Client: Which surface of the target does my antibody Fv cover? The target is a bacterial antibiotic biosynthesis monooxygenase: MSYGLQVTLEAKDGRQEDLAQFLRDSLTPVLGEPGTTTWYSYRITDSLFGIYDTFPDEAARDAHLSGEVATALQGAAGEFLAGPPTVRKVDIIAAKAAG

The starting heavy and light variable domains are: VH: EVKLEESGGGLVQPGRSMKLSCVASGFTFSHYFMNWVRQSPEKGLEWIAQIEVKPLNYETYYSDSVKGRFTISRDDSKSSVYLQMKNLRSEDMGIYYCTWRLFDKENWGQGTSVTVSS VL: DVVMTQTPLSLPVSLGDQASISCRSSQSLLRSYGNSSLHWYLQKPGQSPKLLIHRVSNRASGVPDRFSGSGSGTDFTLKISRVEAEDLGVYFCSQSLQETWTFGGGTKLELK

Predicted complex (target, then binder):
């Protein structure tokens, strides 16, 4: 019984590598979030990026949505975005974990 | 208070080896990518190597000037990052800093001096 | 590899002067996959470098507004509107890709 987020981010033209660097750097604050059980950031196309992450409960998911990465996206890192992120809350139906 | 303290520098002959250490405190070291940057009068500041964190399999990256001779490593249980330097050359002489960057923030150590002389 | 060239190598000033330091890249920093942030650092004697300006024009926390950065493409400038004694030292520009950084050779700001 896991809760998830699917996030889509589009970079402004000329800011693709700024957004990629932001997503790479975001691992550091995410590692400090005990309620974020998995977290992947990835590139889909040159300008289109995504985040997929999972949580044990809704409270942990809500805490992540108000965490350091989300705050940075609303602030200075939002300058890299062509528009607001698309955020979808997901209920995990099945998952395979390593080990 | 965030601190980075380098050690292990000194005088070394060309062709020999030296290992630098950097001990971190005041932050959760295991969550941060770590870098070595050196400074010399001739070349100024030069990025040397980076090591990522455990979830990224501790991947490493090197400048072309040191590839094959230098190895960056870390020990998260000791909050330490290392630079193993082999086959040292006179152009490797300088002050070596460990450093990290997170968004707009950076922290640098005080540096450790490496002198390569016969 | 991107080469960063700074001019002048030395900039003698009197306190209260305006100062201007140039940084040029060997390639445009506006290219798609080669595009990276341009930063400015100050290093005072006996200290490690400190970030002054990130991403061309954004002052780091605690940096006075007498510092400003500008430029695009291959040509970037750091200006100090009124030099104070604490501003003396060596200024470096840098550009970064994800895992790779390159620095300019430095400009020493010193008293006449």
């Amino acid at each position: 019984m896991s809760y998830g987020l699917q996030v889509t981010l589009e970079a402004k033209d000329g800011r693709q590598e700024d957004l990629a660097q932001f997503l790479r750097d975001s691992l550091t604050p995410v590692l400090g979030e005990p309620g974020t059980t998995t977290w992947y950031s990835y590139r889909i196309t040159d300008s289109l990026f995504g985040i997929y992450d999972t949580f044990p409960d809704e409270a942990a998911r809500d805490a992540h949505l108000s965490g350091e990465v989300a705050t940075a996206l609303q602030g200075a890192a939002g300058e890299f975005l062509a528009g607001p992120p698309t955020v979808r809350k997901v209920d995990i139906i099945a998952a395979k974990a390593a080990g | 208070e965030v601190k980075l303290e380098e050690s292990g520098g000194g005088l070394v002959q060309p062709g020999r080896s030296m290992k630098l250490s950097c001990v971190a405190s005041g932050f959760t070291f295991s969550h941060y990518f770590m870098n070595w940057v050196r400074q010399s009068p001739e070349k100024g500041l030069e990025w040397i190597a980076q090591i990522e964190v455990k979830p990224l399999n501790y991947e490493t990256y090197y400048s072309d000037s040191v590839k094959g001779r230098f190895t960056i490593s870390r020990d998260d249980s000791k909050s330490s990052v290392y630079l193993q330097m082999k086959n040292l050359r006179s152009e490797d002489m300088g002050i070596y800093y460990c450093t990290w960057r997170l968004f707009d923030k950076e922290n640098w150590g005080q540096g450790t001096s490496v002198t390569v002389s016969s | 590899d991107v080469v960063m060239t700074q001019t002048p190598l030395s900039l003698p000033v009197s306190l209260g002067d305006q100062a201007s330091i140039s940084c040029r890249s060997s390639q445009s920093l506006l290219r798609s996959y080669g595009n990276s942030s341009l930063h400015w650092y100050l290093q005072k004697p006996g200290q490690s470098p400190k970030l002054l300006i990130h991403r061309v024009s954004n002052r780091a926390s605690g940096v006075p507004d007498r510092f400003s950065g500008s430029g695009s493409g291959t040509d970037f400038t750091l200006k100090i509107s009124r030099v104070e004694a604490e501003d003396l030292g060596v200024y470096f520009c840098s550009q970064s890709l994800q895992e790779t950084w390159t620095f300019g050779g430095g400009t020493k700001l010193e008293l006449k």

Consultant: Mostly a helical stretch. The heavy chain covers target residues Phe22 and Arg24 through Pro29, along with Leu31, while light Arg55 rests against target Phe80. Numbering is sequential along each chain, with no antibody scheme. Every structure and binding effect here is computed, not measured.

Client: Explain what heavy F33D/light Q98L does to binding.

Consultant: Heavy Phe33 lies against target Arg24, and light Gln98 grazes Ala20, Gln21 and Arg24. The mutant is predicted to impair binding severely. No reliable pose emerges. Losing the aromatic surface beside Arg24 may hurt, but the two replacements cannot be judged separately.

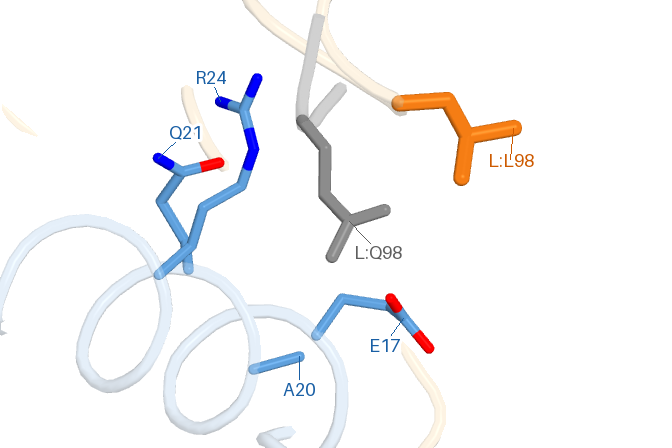
Light Q98L is overlaid on the parent pose near target Glu17, Ala20, Gln21 and Arg24, with the old side chain gray, the new one orange and target residues blue. Here and below, any dashes link polar atoms that lie close in one sampled model; the text counts only contacts that most of the models share.

Client: Is heavy Y32D/E52L likely to make the binder stickier?

Consultant: Heavy Tyr32 contacts target Thr28, and heavy Glu52 forms a salt bridge with Arg24. No, the prediction is far less sticky. The complex has no dependable arrangement. Leucine cannot pair with a charge and aspartate lacks tyrosine's broad ring, so either could be responsible.

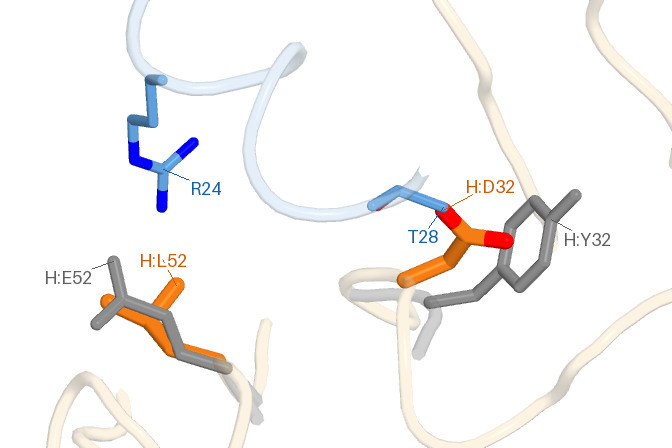
Heavy Y32D/E52L is overlaid on the parent pose beside target Arg24 and Thr28.

Client: Is light G34K an upgrade?

Consultant: Light Gly34, in CDR-L1, has no consistent target contact. Yes, it is a predicted upgrade, and this mutant becomes the parent sequence. The lysine just reaches target Glu17, and light Asn35 now meets Gly14. A positive charge plausibly suits the acidic patch of Glu17 and Asp18, although no salt bridge appears.

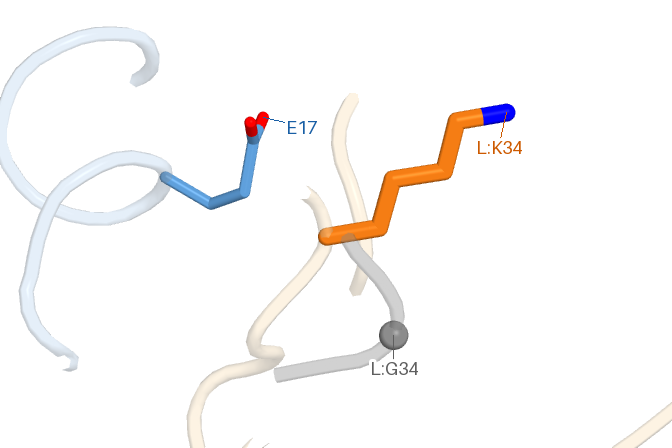
Light G34K is shown beside target Glu17.

Client: So if I introduce light S37W, does binding go down?

Consultant: Light Ser37 hydrogen-bonds to target Asp18. No, predicted binding holds about steady, and the parent sequence stays. Tryptophan keeps a bond to Asp18 and leans on Asp18 and Gln21. Light Tyr33 and Ser36 gain contacts with Glu17 and Asp18, but light Asn35 lets go of Gly14, so gains and losses may cancel.

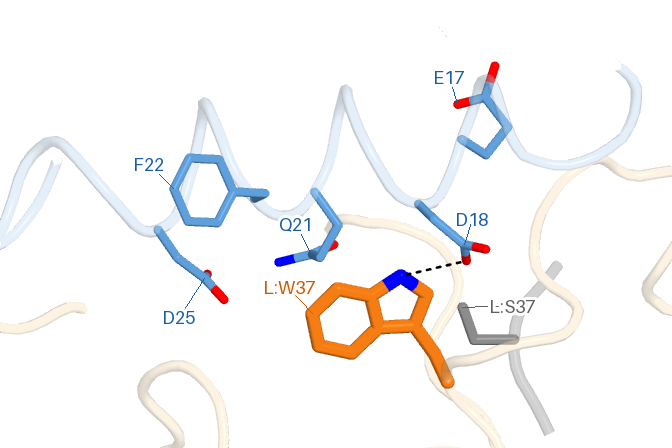
Light S37W is shown among target Glu17, Asp18, Gln21, Phe22 and Asp25.

Client: What does light W101F do to binding?

Consultant: Light Trp101, in CDR-L3, makes no stable contact with the target. The replacement is predicted to impair binding greatly. Phenylalanine makes none either, and light Asn35 loses Gly14, which hardly explains so large a drop. Tryptophan may support the loops or the pairing of heavy and light chains.

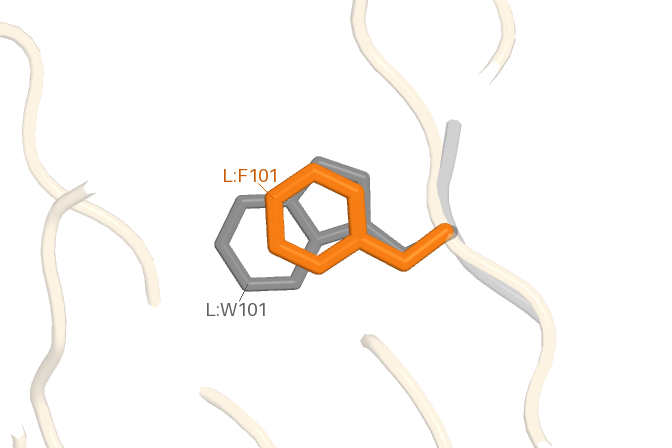
Light W101F is shown with the parent overlaid on the new pose and no target residue close enough to draw.

Client: Is heavy H31F likely to make it stickier?

Consultant: Heavy His31 makes a backbone hydrogen bond to target Thr28 and touches Leu31. No, binding is expected to be about unchanged. Phenylalanine keeps both and adds Gly32, while light Asn35 loses some contact with Gly14. A backbone bond needs no particular side chain, which may explain the tolerance.

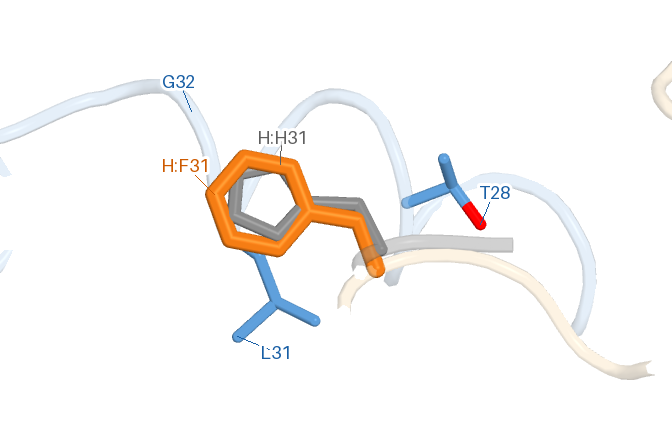
Heavy H31F is shown near target Thr28, Leu31 and Gly32.

Client: Would heavy E52D be an upgrade?

Consultant: Heavy Glu52 is the salt-bridge partner of target Arg24. No, the prediction is more of a sidegrade, so glutamate stays. Aspartate keeps the bridge, and heavy Val53 settles against Leu27. The negative charge apparently matters more than side-chain length.

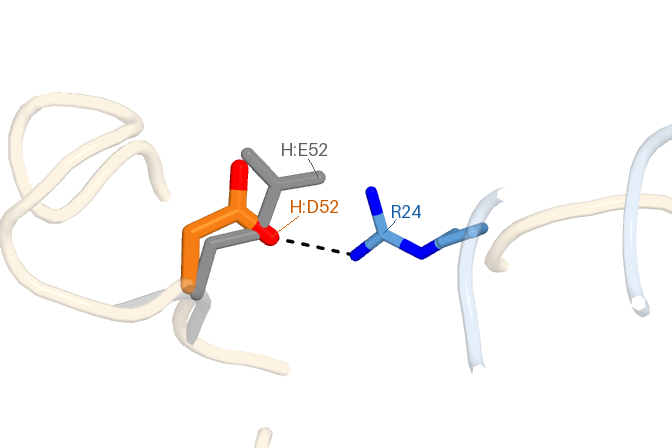
Heavy E52D is shown with target Arg24.

Client: If I introduce light E99Y, does binding go down?

Consultant: Light Glu99 only brushes target Arg24. No, predicted binding goes up, and this mutant is the new parent sequence. Tyrosine also only brushes Arg24, so the contacts do not explain the gain. Removing a negative charge near a largely acidic surface might help.

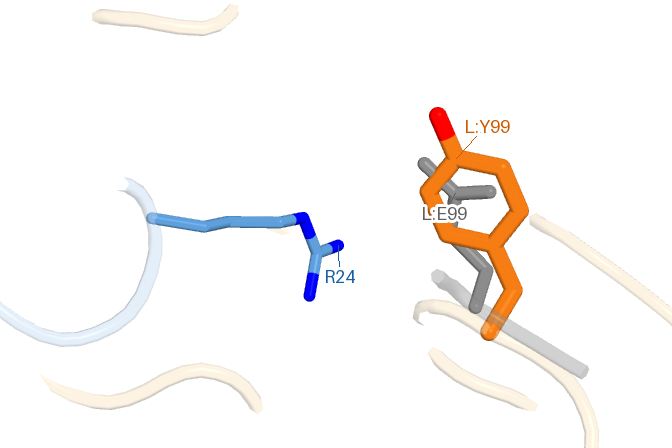
Light E99Y is shown near target Arg24.

Client: Explain what light S37W does on this parent sequence.

Consultant: Here light Ser37 is only loosely in touch with target Asp18. The replacement is predicted to impair binding. Tryptophan hydrogen-bonds to Asp18 and presses on Asp18, Gln21 and Phe80, and heavy Leu102 gains Pro29. However, heavy Phe103 loses its backbone bond to Asp25, and light Arg55 leaves Phe80. The bulky ring seems to win contacts at the expense of existing ones.

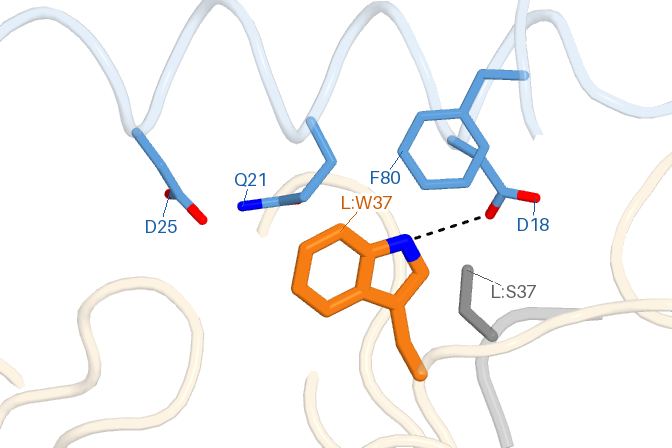
Light S37W is shown among target Asp18, Gln21, Asp25 and Phe80.

Client: Is heavy E52R likely to make the binder stickier?

Consultant: Heavy Glu52 still pairs with target Arg24. No, the model makes it far less sticky. Arginine puts one positive charge beside another, heavy Gln50 loses its hydrogen bond to Arg24, and heavy Phe33 slips off Leu27. Repulsion probably unsettles the whole pocket, consistent with aspartate being tolerated here.

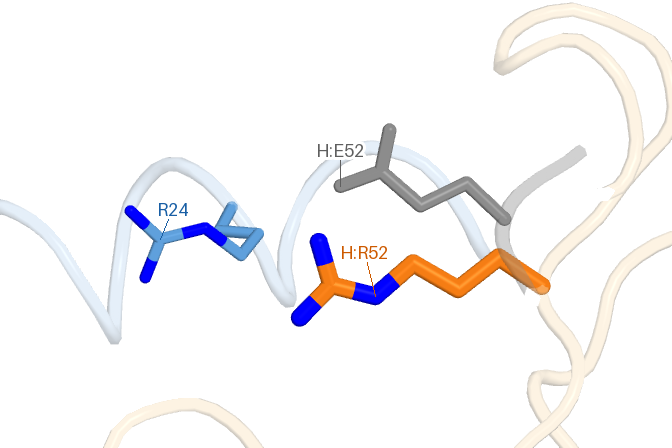
Heavy E52R is shown beside target Arg24.

Client: Is light Q98D an upgrade?

Consultant: Light Gln98 has a backbone hydrogen bond with target Gln21. No, it is a predicted downgrade. That bond disappears, and the aspartate sits close to target Glu17, where the two negative charges probably repel.

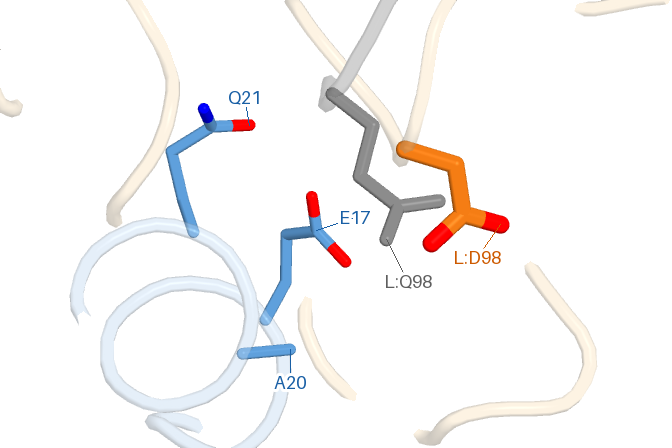
Light Q98D is shown near target Glu17, Ala20 and Gln21.

Client: So with heavy F33P, does binding go down?

Consultant: Heavy Phe33 rests on target Arg24 and Leu27. Yes, predicted binding drops. Proline loses both and merely grazes Thr28. A broad ring probably suits the leucine and the arginine's long flank, a surface that neither proline nor the earlier aspartate supplies.

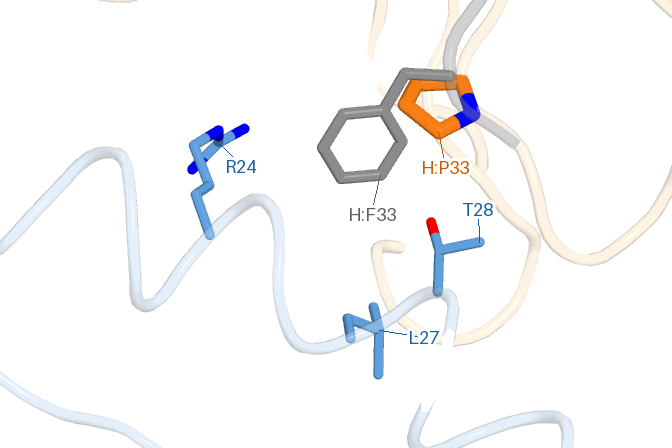
Heavy F33P is shown near target Arg24, Leu27 and Thr28.

Client: Explain what heavy H31F/V53P does to binding.

Consultant: Heavy His31 bonds through its backbone to target Thr28 and contacts Leu31, while heavy Val53 skims Leu27 and Leu31. The pair is predicted to impair binding. Phenylalanine keeps the bond and covers Thr28, Leu31 and Gly32, but proline only skims Leu27, and heavy Phe33 loses Leu27. Since H31F alone is neutral on an earlier parent sequence, proline is the likelier cause, perhaps by distorting CDR-H2.

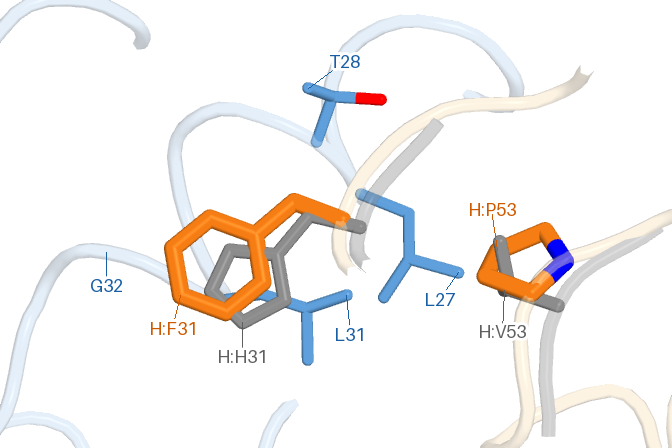
Heavy H31F/V53P is shown near target Leu27, Thr28, Leu31 and Gly32.

Client: Is light R31Y/N35Y likely to make it stickier?

Consultant: Light Arg31 has no lasting target contact, and light Asn35 lies against target Arg15. Yes, it is predicted to be stickier, and it becomes the parent sequence. Light Tyr31 stays clear of the target and light Tyr35 grazes Glu17, while light Ser37 gains a backbone bond to Asp18 and light Arg55 packs against Asp18. The benefit may come from reseating CDR-L1, and neither replacement can take sole credit.

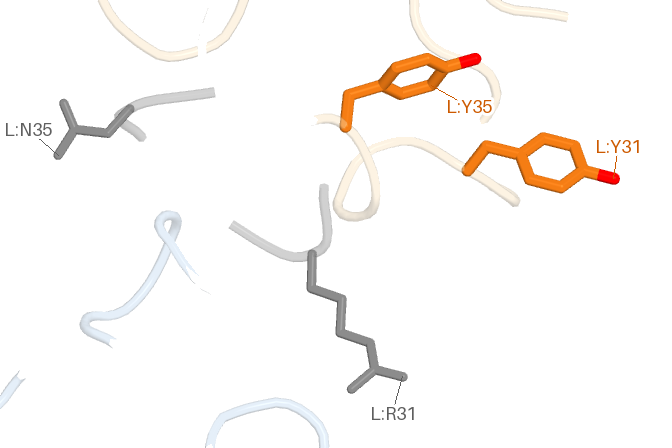
Light R31Y/N35Y is shown with the parent overlaid on the new pose and no target residue close enough to draw.

Client: Is heavy K105R/light S37W an upgrade?

Consultant: Heavy Lys105 has no regular target contact, while light Ser37 holds target Asp18 through backbone and side-chain hydrogen bonds. No, it is a predicted downgrade. The pose shifts: arginine bonds to the backbone of target Gly78, Leu81 and Ala82 but approaches positively charged Lys12, and tryptophan lies on Phe22 and Ala72. Heavy Phe103 loses its bond to Asp25, and light Arg55 leaves Asp18. The new contacts seem not to repay those losses, whichever replacement drives the shift.

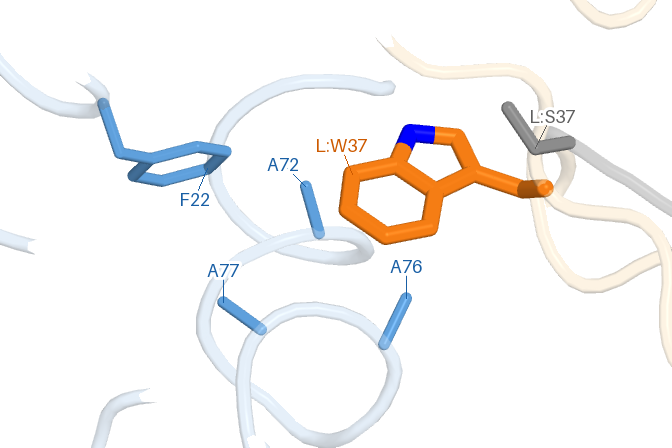
Light S37W is shown near target Phe22, Ala72, Ala76 and Ala77, with the parent overlaid on the new pose.

Client: If I introduce heavy F103H, does binding go down?

Consultant: Heavy Phe103, in CDR-H3, nestles among target Phe22, Asp25, Ser26 and Pro29, with a backbone hydrogen bond to Asp25. Yes, predicted binding drops sharply. No trustworthy pose remains. Histidine is smaller and more polar, so it probably fits poorly between the nonpolar Phe22 and Pro29.

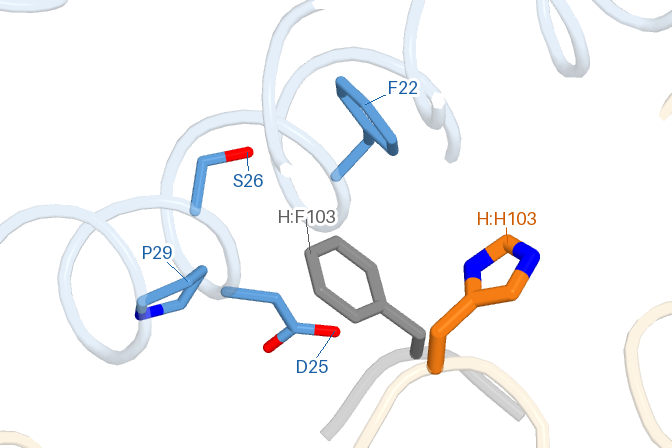
Heavy F103H is overlaid on the parent pose among target Phe22, Asp25, Ser26 and Pro29.

Client: Explain what heavy F103Y/light S37W does to binding.

Consultant: Heavy Phe103 fills that same niche, and light Ser37 bonds to target Asp18. The mutant is predicted to impair binding severely. The binder takes a different pose, with tyrosine just brushing target Gly78 and tryptophan against Phe22, Ala72, Gly75 and Ala76. The niche may reject a hydroxyl, as it seems to reject histidine's polarity, but the tryptophan could also contribute.

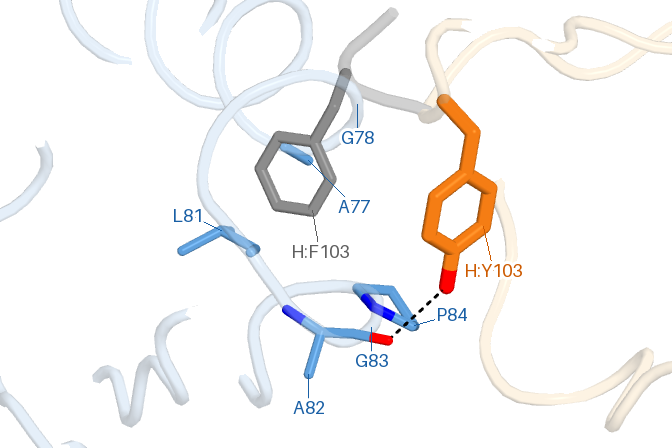
Heavy F103Y is shown near target Ala77, Gly78, Leu81, Ala82, Gly83 and Pro84, with the parent overlaid on the new pose.

Client: Which design comes out best overall?

Consultant: The one carrying light R31Y/G34K/N35Y/E99Y, with the heavy chain unchanged. It is predicted to bind far better than the start, with a confidently modelled interface. Its sequences are: VH: EVKLEESGGGLVQPGRSMKLSCVASGFTFSHYFMNWVRQSPEKGLEWIAQIEVKPLNYETYYSDSVKGRFTISRDDSKSSVYLQMKNLRSEDMGIYYCTWRLFDKENWGQGTSVTVSS VL: DVVMTQTPLSLPVSLGDQASISCRSSQSLLYSYKYSSLHWYLQKPGQSPKLLIHRVSNRASGVPDRFSGSGSGTDFTLKISRVEAEDLGVYFCSQSLQYTWTFGGGTKLELK

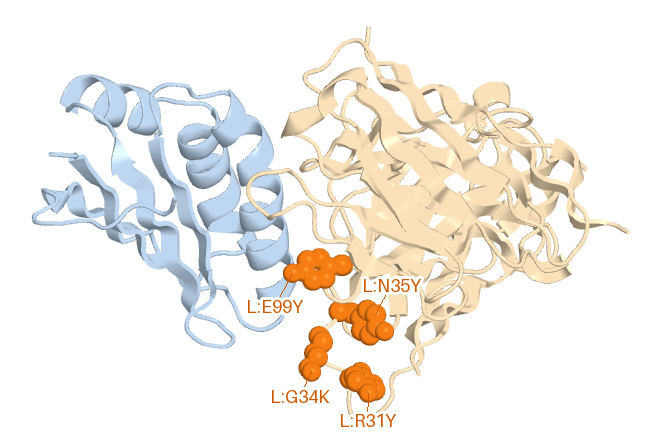
The whole final complex is shown with the target pale blue, the binder pale orange and the side chains that differ from the start as orange spheres.

Client: What does this target want from a binder?

Consultant: The predictions favor a conserved heavy-chain core: phenylalanine at heavy 103 between target Phe22 and Pro29, an acidic side chain at heavy 52 joining heavy Gln50 around Arg24, and an aromatic ring at heavy 33 over Arg24 and Leu27. Heavy Tyr32, Pro55, Leu56 and Leu102 complete the packing, and heavy 31 accepts histidine or phenylalanine.

On the light chain, they favor a small hydrogen-bonding residue at 37 for target Asp18, lysine at 34 near Glu17, tyrosine at 99, tyrosines at 31 and 35 as a pair, and tryptophan kept at 101. Light Arg55 and Asn58 also engage target Glu79 in the final model.

They disfavor a positive charge at heavy 52, a negative one at light 98, a more polar ring at heavy 103, proline at heavy 33 and probably 53, and tryptophan at light 37, whose extra contacts bring no predicted gain.